Antibody Design Notes: A Deinococcus N-Acetyltransferase as Target

The target is an N-acetyltransferase from Deinococcus, an enzyme of the family that moves acetyl groups from acetyl-CoA onto amines. The sequence used may be one domain of it.

Target sequence: MSDITIRNQTELKHYEAVLNGEVVAFAEYRPLEGAVMFAHTEVNESIEGKGIGSALIRQALDETRAAGKWVIPMCPFVVGFIQRHPEYVEAVNPQHRRIFGI

The site considered here combines strands (Arg30, Leu32, Met37, Ala39, Ile72, Pro73), helices (Pro76, Val79, Gln83, Gln95, His96, Arg98, Ile99, Phe100) and loops (Glu33, Met74, Cys75, Gly101, Ile102). It offers greasy patches with a few positive charges among them. The binder is an antibody Fv, a VH and a VL domain, each numbered sequentially from its first residue.

Starting design: VH: EVQLVQSGGDLVQPGGSLRLSCAVSGFTDSIQVMTWVRQAPGRGLEWVSLIFMEEYERYADSVKGRFTISRDNSKNTLYLQMNSLRVEDTAVYYCARLELSATETNFNVYWGQGTLVTVSS VL: DIQMTQSPSALSASVGDRVTITCQASQDKKPLKNWYQQKPGKAPKLLIYDYSNLQTGVPSRFSGGGSGTDFTFTISSLQPEDIATYYCHQGNRQGLTFGQGTKVELK

Computed backbone of the complex, before any changes:
Amino acid sequence: MSDITIRNQTELKHYEAVLNGEVVAFAEYRPLEGAVMFAHTEVNESIEGKGIGSALIRQALDETRAAGKWVIPMCPFVVGFIQRHPEYVEAVNPQHRRIFGI
Amino acid sequence: EVQLVQSGGDLVQPGGSLRLSCAVSGFTDSIQVMTWVRQAPGRGLEWVSLIFMEEYERYADSVKGRFTISRDNSKNTLYLQMNSLRVEDTAVYYCARLELSATETNFNVYWGQGTLVTVSS
Amino acid sequence: DIQMTQSPSALSASVGDRVTITCQASQDKKPLKNWYQQKPGKAPKLLIYDYSNLQTGVPSRFSGGGSGTDFTFTISSLQPEDIATYYCHQGNRQGLTFGQGTKVELK
């Protein structure tokens, strides 16, 4: 319904949110054996507060988990998302949770 | 096996600057934290700074604004740039590398040999 | 920074004695809780990670326990080579904190 498209640019190693042909948020990642490390998230100032960053991260984490891989939340934005949505704690390897404060 | 070899310690006057180096070899591709920990003579261990992978830096309050952690991946070397040095910065400085497997519970900590920084008039 | 209170700051014990060191953190931010041994002139050595996990190659007389802000370190039967200073430690990606240390000496 929304103009927002969220897609995984696998060659660029980031998820991106596109609004009216413009990338307005992205989440960079590094694939590792058995895991995906989310290293950096940017959300354009013009769309802050509209839940686009959260929608971006939700889809990225859902797809990572569906692929049977652990999430490594290096990025503070992703840590914050998990803290607000505790059901995603299980996506993070239990042994890493204390390092990330979740 | 991972090895950390430190250099750059010296005698420096208050207000001066110094850069410490920590060359890393034998490491594996992993989640890693590089850190600086110092120990003043006769005192306990004090955390100074960390860099998480290549993107996330933190500093102890006592050094914030004066010290900068960085790394040069082409040389596999961790740096600590210390500016505006004070007498209370006198310590042995250790670098350390914490490694975690992405998928397993292995946890390894490797330490450099330590290097002495003396800040004195 | 989180404060770590380690007790005692020093102790004397005989070979074969049980030694217990305690540590209390000012906050529970779900950090990694470790114990380190340091001998004079040497870098610290990790003994126990994440409250109770024994690092590879560490003798079984060393153990750890506790939960939340309170955790303990025990040497079940002190040996001469265990003379060192012991540090509790906690950390996560926000920072690291050490206790002030406990110097263990032979009586």
């Amino acid at each position: 319904m929304s103009d927002i498209t969220i897609r995984n640019q696998t060659e660029l190693k980031h998820y991106e949110a596109v609004l009216n042909g413009e990338v307005v948020a992205f989440a960079e990642y590094r694939p590792l054996e058995g895991a995906v490390m989310f290293a950096h998230t940017e959300v354009n100032e013009s769309i802050e507060g509209k839940g686009i960053g959260s929608a971006l991260i939700r889809q990225a984490l859902d797809e990572t988990r569906a692929a049977g891989k652990w999430v490594i939340p290096m990025c503070p934005f992703v840590v914050g998302f998990i803290q607000r949505h505790p059901e995603y704690v299980e996506a993070v390897n239990p042994q890493h949770r204390r390092i990330f404060g979740i | 096996e991972v090895q950390l070899v430190q250099s750059g310690g010296d005698l420096v006057q208050p207000g001066g600057s110094l850069r410490l180096s920590c060359a890393v070899s034998g490491f594996t591709d992993s989640i890693q934290v590089m850190t600086w920990v110092r120990q003043a003579p006769g005192r306990g261990l004090e955390w100074v700074s960390l860099i998480f992978m290549e993107e996330y830096e933190r500093y102890a309050d006592s050094v914030k604004g004066r010290f900068t952690i960085s790394r040069d991946n082409s040389k596999n070397t961790l740096y600590l740039q210390m500016n505006s040095l004070r007498v209370e910065d006198t310590a042995v400085y250790y670098c350390a590398r914490l490694e975690l497997s992405a998928t397993e519970t292995n946890f390894n900590v490797y330490w450099g040999q330590g290097t002495l920084v003396t800040v004195s008039s | 920074d989180i404060q770590m209170t380690q007790s005692p700051s020093a102790l004397s014990a005989s070979v074969g004695d049980r030694v217990t060191i305690t540590c209390q953190a000012s906050q529970d931010k779900k950090p990694l809780k470790n114990w380190y041994q340091q001998k004079p002139g040497k870098a610290p050595k990790l003994l126990i990670y994440d409250y109770s996990n024994l690092q590879t190659g560490v003798p079984s007389r060393f153990s750890g326990g506790g939960s939340g802000t309170d955790f303990t370190f025990t040497i079940s039967s002190l040996q001469p080579e265990d003379i060192a200073t012991y540090y509790c430690h906690q950390g996560n990606r926000q920072g690291l904190t050490f206790g002030q240390g406990t110097k263990v000496e032979l009586k």

All structures and outcomes below were computed by a model, and no experiment has confirmed any of them. Each design was compared with the template, the best design so far. At the outset the model could not place the binder on the target with confidence.

1. Design 1 changed CDR-L2. Modeling suggested that, upon VL Y51F, the binder retained its affinity for the target, and the template stayed as it was. The swap removes a hydroxyl and keeps the aromatic ring. Neither version had a trustworthy placement, so no contact can explain the result.

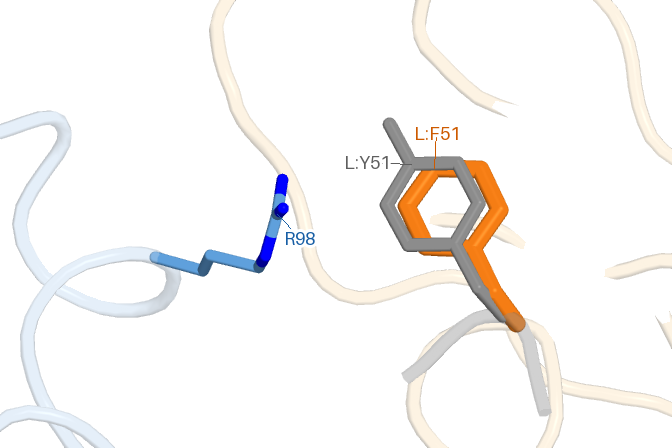
Close-up of VL Y51F with target residue Arg98; the old side chain is gray, the new one orange and the target blue. Only one of the repeated predictions is pictured each time, with dashes for its possible hydrogen bonds; the text counts only contacts that most of the models share.

2. Design 2 stayed in CDR-L2. Binding by the VL D50N variant was predicted to resemble that of the template, which was kept. Asn is nearly the same size as Asp but carries no charge. The placement was again uncertain, so this says little about whether the charge matters.

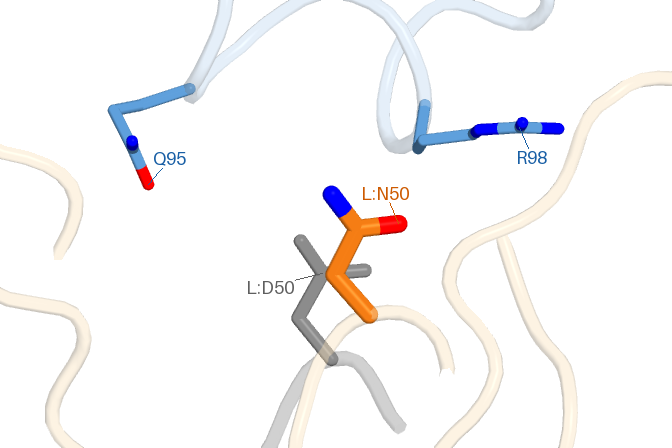
Close-up of VL D50N with target residues Gln95 and Arg98.

3. Design 3 moved to CDR-L1. VL P31A, when placed in the template, was predicted to shift binding favorably, and it became the new template. Pro31 had no reliable contact, while Ala31 lightly touched the target's Arg98. Ala lacks proline's rigid ring, which may let the loop settle more easily, but so faint a contact explains little by itself.

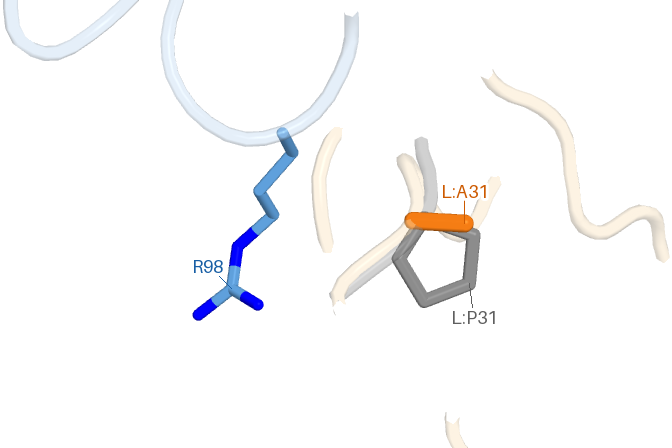
Close-up of VL P31A with target residue Arg98.

4. Design 4 paired swaps in CDR-H2 and CDR-H3. With the template as the baseline, VH Y56V/T103P was predicted to lower affinity for the target, and it was dropped. In the template, Tyr56 packed against the target's Met74 and Thr103 against its Gly34. With both changed, the confident placement was lost. Val is smaller than Tyr and Pro stiffens a loop, so either could be at fault; the pair cannot say which.

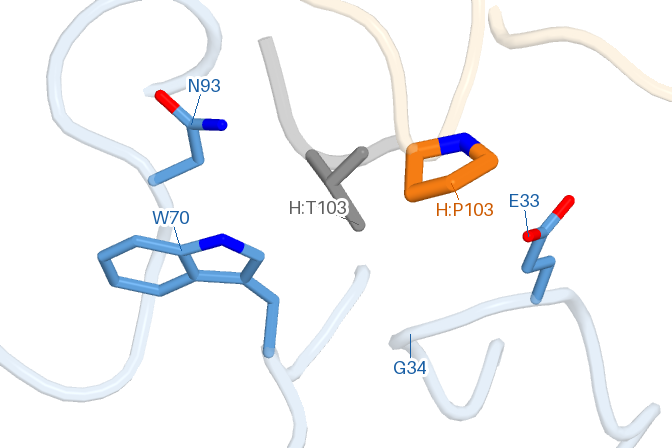
Close-up of VH T103P with target residues Glu33, Gly34, Trp70 and Asn93.

5. Design 5 changed CDR-H3. VH F107Q — predicted call: no difference. The template stayed. Phe107 had packed against the target's Ile99; Gln107 made only a slight contact with Gln95, and Thr103 also let go of Gly34. The aromatic ring at 107 was probably contributing little in this pose.

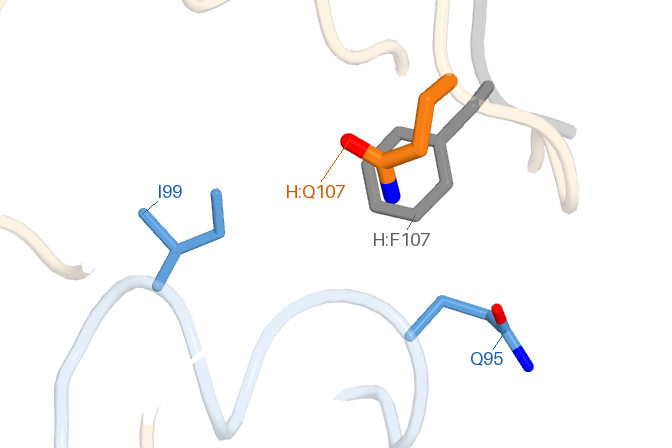
Close-up of VH F107Q with target residues Gln95 and Ile99.

6. Design 6 made two neighboring swaps in CDR-L1. Modeling suggested that, upon VL K30Y/A31H, the binder lost affinity for the target, so the template was retained. Lys30 had lain against the target's Gly101, and Ala31 had lightly met Arg98. The variant had no dependable placement. Both new side chains are aromatic, and their bulk may crowd the loop, though the two effects cannot be separated.

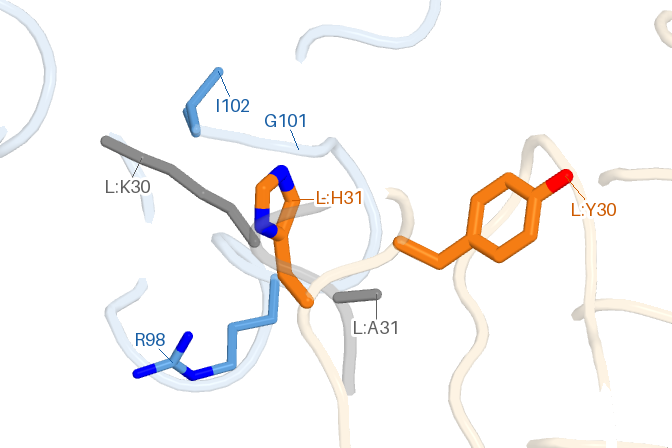
Close-up of VL K30Y/A31H, laid onto the earlier design's pose, with target residues Arg98, Gly101 and Ile102.

7. Design 7 returned to CDR-H3. Binding by the VH T103V variant was predicted to resemble that of the template, which was not replaced. Val103 kept the contact with the target's Gly34 and added one with Trp70, while Phe107 lost its hold on Ile99. Val and Thr are similar in size, so the hydroxyl was probably not essential.

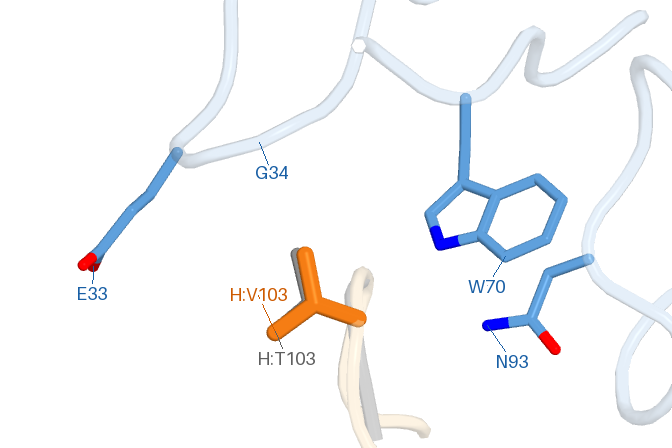
Close-up of VH T103V with target residues Glu33, Gly34, Trp70 and Asn93.

8. Design 8 changed CDR-L1. VL L32I, when placed in the template, was predicted to leave binding to the target where it was, and the swap was not adopted. Leu32 packed against the target's Arg98, and Ile32 met it more lightly. The two side chains are equally greasy and have the same number of atoms, which may be why little changed.

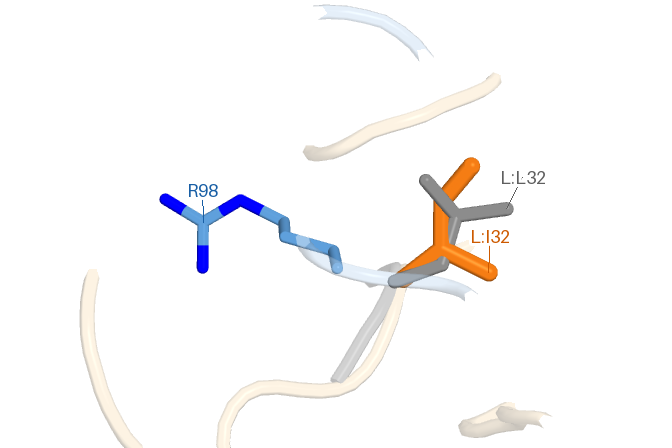
Close-up of VL L32I with target residue Arg98.

9. Design 9 touched both chains, in CDR-H3 and CDR-L2. With the template as the baseline, VH E104Y/VL D50P was predicted to lower affinity for the target, and the template stood. Asp50 had formed a salt bridge with the target's Arg98, whereas Glu104 had only brushed Asn93. The variant had no reliable placement. Pro cannot replace the lost negative charge, a likely part of the cost, but the swaps were not tested apart.

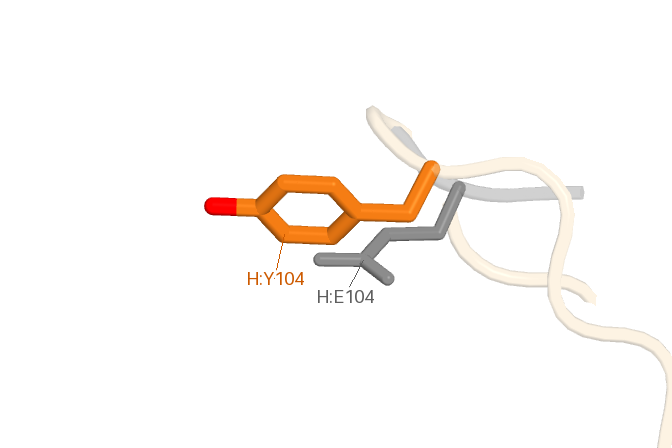
Close-up of VH E104Y, with no target residue close enough to be drawn.

10. Design 10 paired a CDR-L1 swap with one in the VL framework. VL K30G/Y49Q — predicted call: worse. The template was kept. Lys30 had packed against the target's Gly101, and Tyr49 had made a slight contact with Gln95; neither contact survived with confidence. Gly has no side chain to reach the target, which may matter here, but Gln49 could also share the blame.

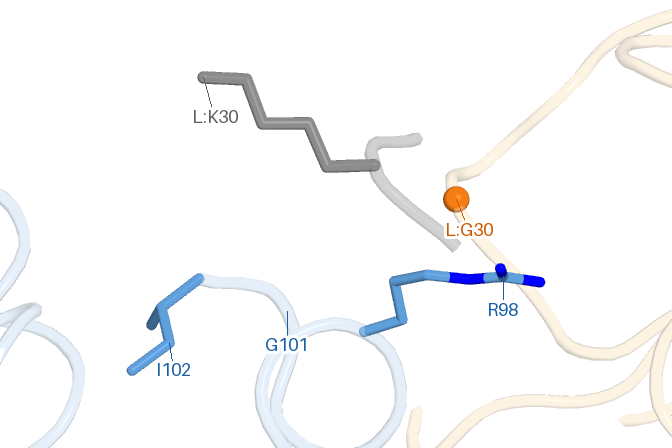
Close-up of VL K30G with target residues Arg98, Gly101 and Ile102.

11. Design 11 took up the framework position alone. Modeling suggested that, upon VL Y49L, the binder retained its affinity for the target, and the template did not change. Tyr49's slight contact with the target's Gln95 gave way to no steady contact at all. That touch was probably worth little, although this does not clear Gln at the same position.

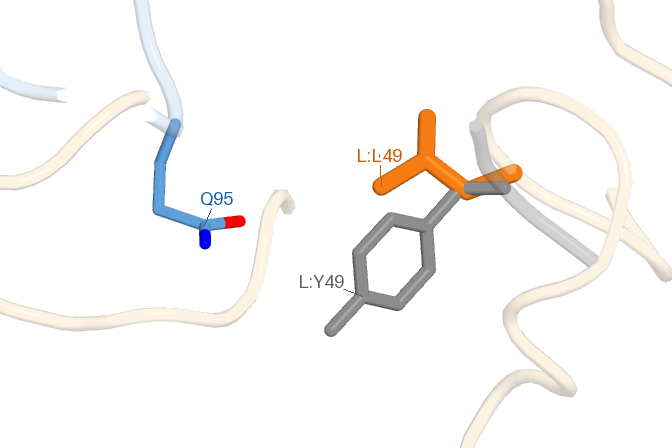
Close-up of VL Y49L with target residue Gln95.

12. Design 12 changed CDR-H3. Binding by the VH S101N variant was predicted to resemble that of the template, which stayed in place. Both Ser101 and Asn101 used their backbone to hydrogen-bond the target's His96. Because the side chain is not what makes that bond, the swap could plausibly leave it intact.

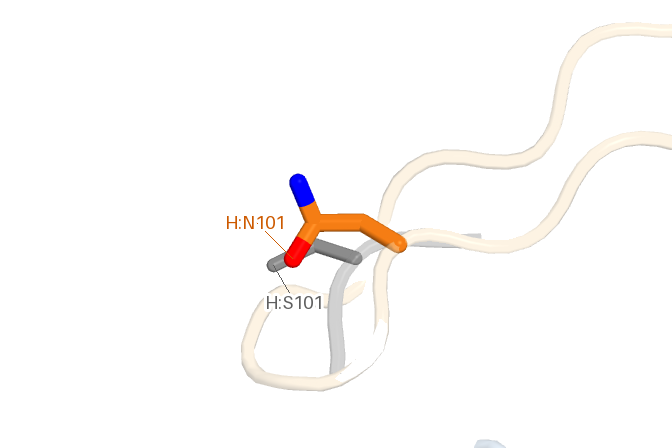
Close-up of VH S101N, with no target residue close enough to be drawn.

13. Design 13 paired swaps in CDR-H2 and CDR-L1. VH E54W/VL A31N, when placed in the template, was predicted to shift binding unfavorably, and it was set aside. Glu54 had formed a salt bridge with the target's Arg30, and Ala31 had lightly touched Arg98. The variant's placement was not reliable. Trp cannot supply the missing negative charge, a plausible loss, though Asn31 may also have contributed.

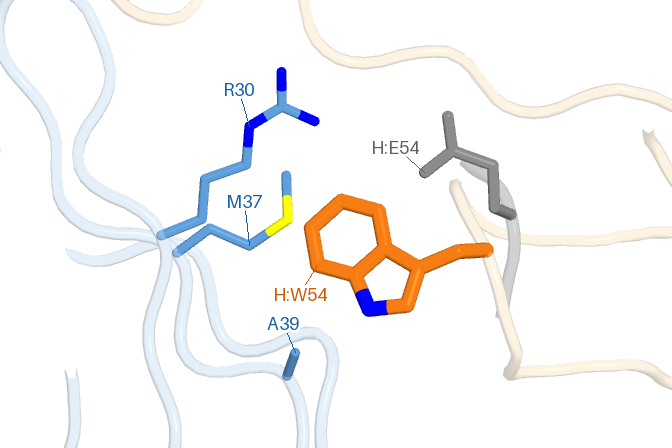
Close-up of VH E54W with target residues Arg30, Met37 and Ala39.

14. Design 14 paired swaps in CDR-H3 and CDR-L3. With the template as the baseline, VH A102L/VL Q94R was predicted to raise affinity for the target by a large margin, and it became the new template. Ala102 had offered only a backbone hydrogen bond to the target's Asn93; Leu102 packed against Leu32 and Ile72. Arg94 lightly touched Gln83, where Gln94 had no steady contact. The whole pose also shifted. VH Asp29 gained a salt bridge with Arg30 and VH Ile31 reached Met74 and His96, while VH Phe52, Met53 and Thr103 gave up contacts with Ile99, Met37 and Gly34. A larger greasy side chain at 102 fits its greasy neighbors, but the gain belongs to the pair.

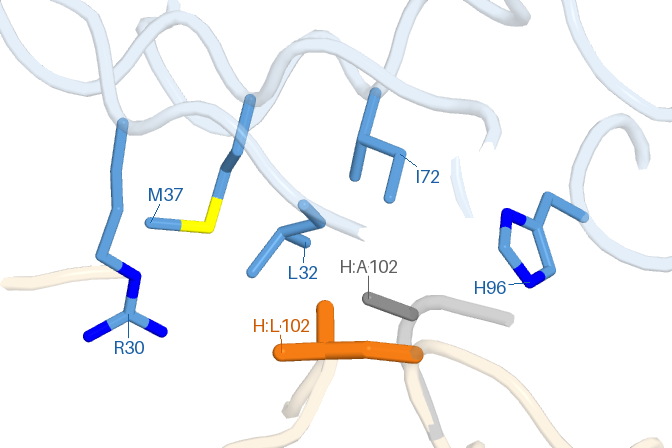
Close-up of VH A102L, with the old binder laid onto the new pose and target residues Arg30, Leu32, Met37, Ile72 and His96.

15. Design 15 changed CDR-H3 once more. VH T105D — predicted call: worse. The template was kept. Thr105 packed against the target's Gln95, and Asp105 barely reached it. A charged side chain is probably a poorer packing partner here than the small, neutral Thr.

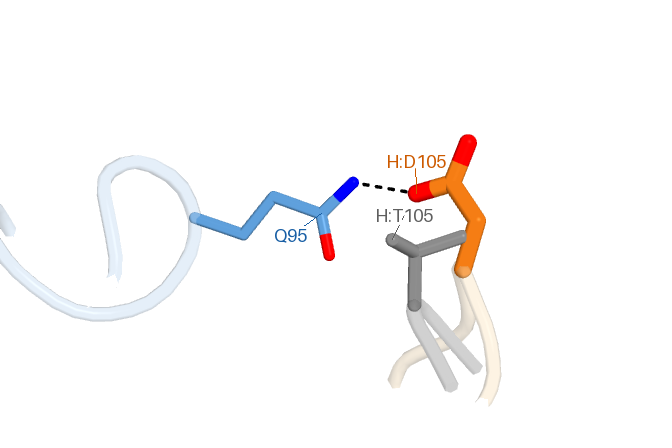
Close-up of VH T105D, with the old binder laid onto the new pose and target residue Gln95.

16. Design 16 paired swaps in CDR-H3 and CDR-L3. Modeling suggested that, upon VH L102H/VL R93F, the binder lost a great deal of affinity for the target, so the template stood. His102 still packed against the target's Leu32 and Ile72, and its side chain added a hydrogen bond to the backbone of Glu33. Phe93 kept Val79, Phe100 and a backbone bond with Ile99, and added Pro76, but lost Arg93's hydrogen bonds to Gln83 and the Phe100 backbone. Elsewhere, VL Tyr51 gained Arg98 and VH Ile31 lost Ile99. These contacts do not account for so large a drop.

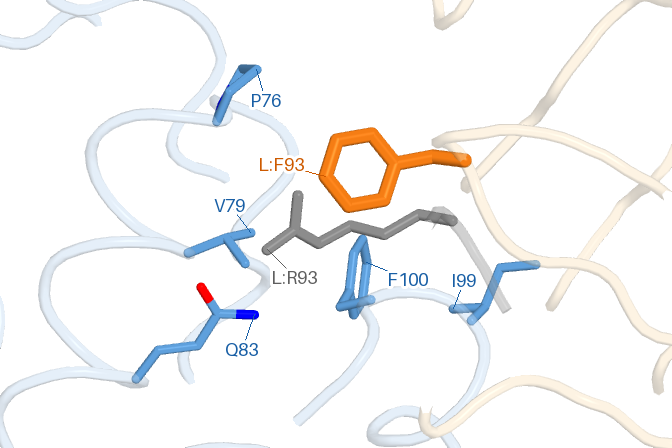
Close-up of VL R93F with target residues Pro76, Val79, Gln83, Ile99 and Phe100.

17. Design 17 changed that CDR-L3 position alone. Binding by the VL R93I variant was predicted to surpass that of the template by a wide margin, and it became the new template. Ile93 gave up the same two hydrogen bonds, to Gln83 and the Phe100 backbone, yet still packed against the target's Val79 and Phe100 and kept the backbone bond with Ile99. A compact, uncharged side chain probably suits these greasy neighbors better than Arg.

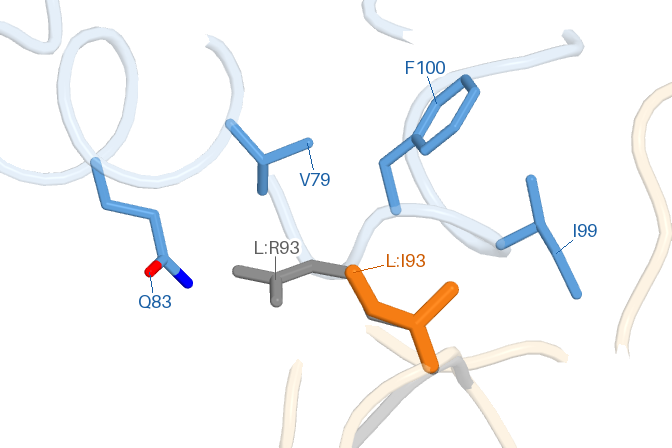
Close-up of VL R93I with target residues Val79, Gln83, Ile99 and Phe100.

18. Design 18 paired swaps in CDR-H2 and CDR-H3. VH F52V/F107G, when placed in the template, was predicted to shift binding unfavorably, and it was not carried forward. Phe52 packed against the target's Met74, Pro76 and Phe100, while Val52 kept only Met74. Phe107's slight touch on Ile99 disappeared. The pose moved too, costing VH Asp29 its salt bridge with Arg30, VH Val33 its contact with Ile99 and VH Leu102 its contact with Ile72, despite some new contacts elsewhere. Val's smaller size may explain the shorter reach at 52, though the swaps came together.

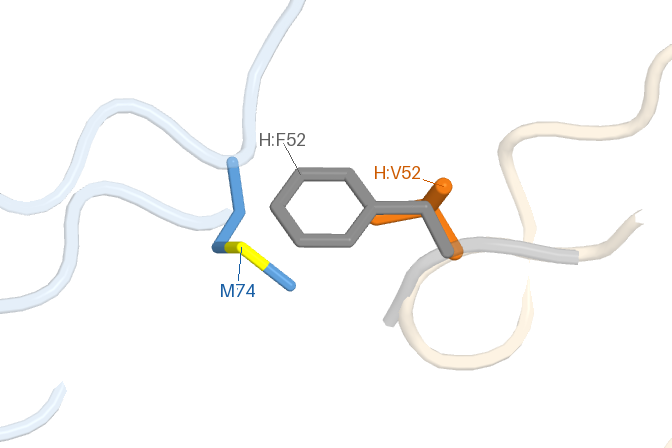
Close-up of VH F52V, with the old binder laid onto the new pose and target residue Met74.

The best design overall was the one from design 17, which carries VL P31A, VH A102L, VL Q94R and VL R93I. It was predicted to bind far better than the starting design, with a confident placement.

Final design: VH: EVQLVQSGGDLVQPGGSLRLSCAVSGFTDSIQVMTWVRQAPGRGLEWVSLIFMEEYERYADSVKGRFTISRDNSKNTLYLQMNSLRVEDTAVYYCARLELSLTETNFNVYWGQGTLVTVSS VL: DIQMTQSPSALSASVGDRVTITCQASQDKKALKNWYQQKPGKAPKLLIYDYSNLQTGVPSRFSGGGSGTDFTFTISSLQPEDIATYYCHQGNIRGLTFGQGTKVELK

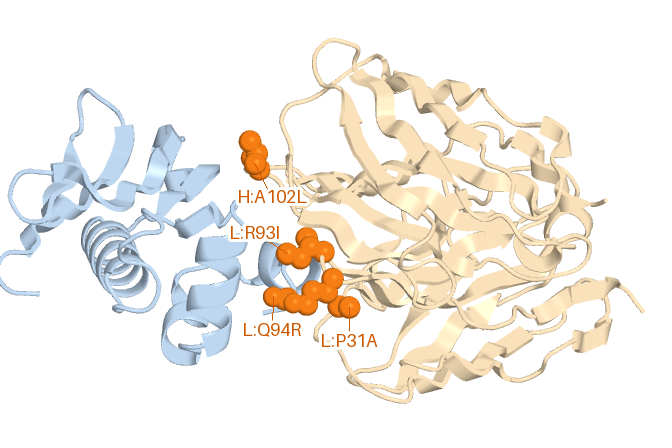
The whole final complex, target pale blue and binder pale orange, with the side chains that differ from the start as orange spheres.

What this target wants from a binder, as far as the predictions go, is a greasy center with well-placed negative charges around it. In VH, they favor large greasy side chains at 31, 52 and 102, facing Ile72, Met74, Pro76, Ile99 and Phe100 between them. Only 52 and 102 were varied, each time with a partner swap, so their lessons remain provisional. In CDR-L3, a compact greasy residue at VL 93 is the best-supported choice, since Ile won there alone; Phe failed only alongside His102.

For charge, the models favor Asp at VH 29 facing Arg30 and at VL 50 facing Arg98. The first was never changed, and the evidence on the second is mixed: Pro lost in a pair, while Asn made no difference before the pose was reliable. Lys at VL 30, against Gly101 and Ile102, looks worth keeping, as both designs that replaced it fared worse, each with a second swap. Small Ala at VL 31 was favored over Pro, and His and Asn there appeared only in losing pairs.

The predictions advise against an acidic residue at VH 105, where Asp lost on its own. Some positions look forgiving: VH 101, which bonds through its backbone, accepted Asn, and VL 32 accepted Ile, though both were tested before the pose shifted. The broader lesson is that counting bonds can mislead: the swap to Ile93 gave up two hydrogen bonds and was still predicted to be much better.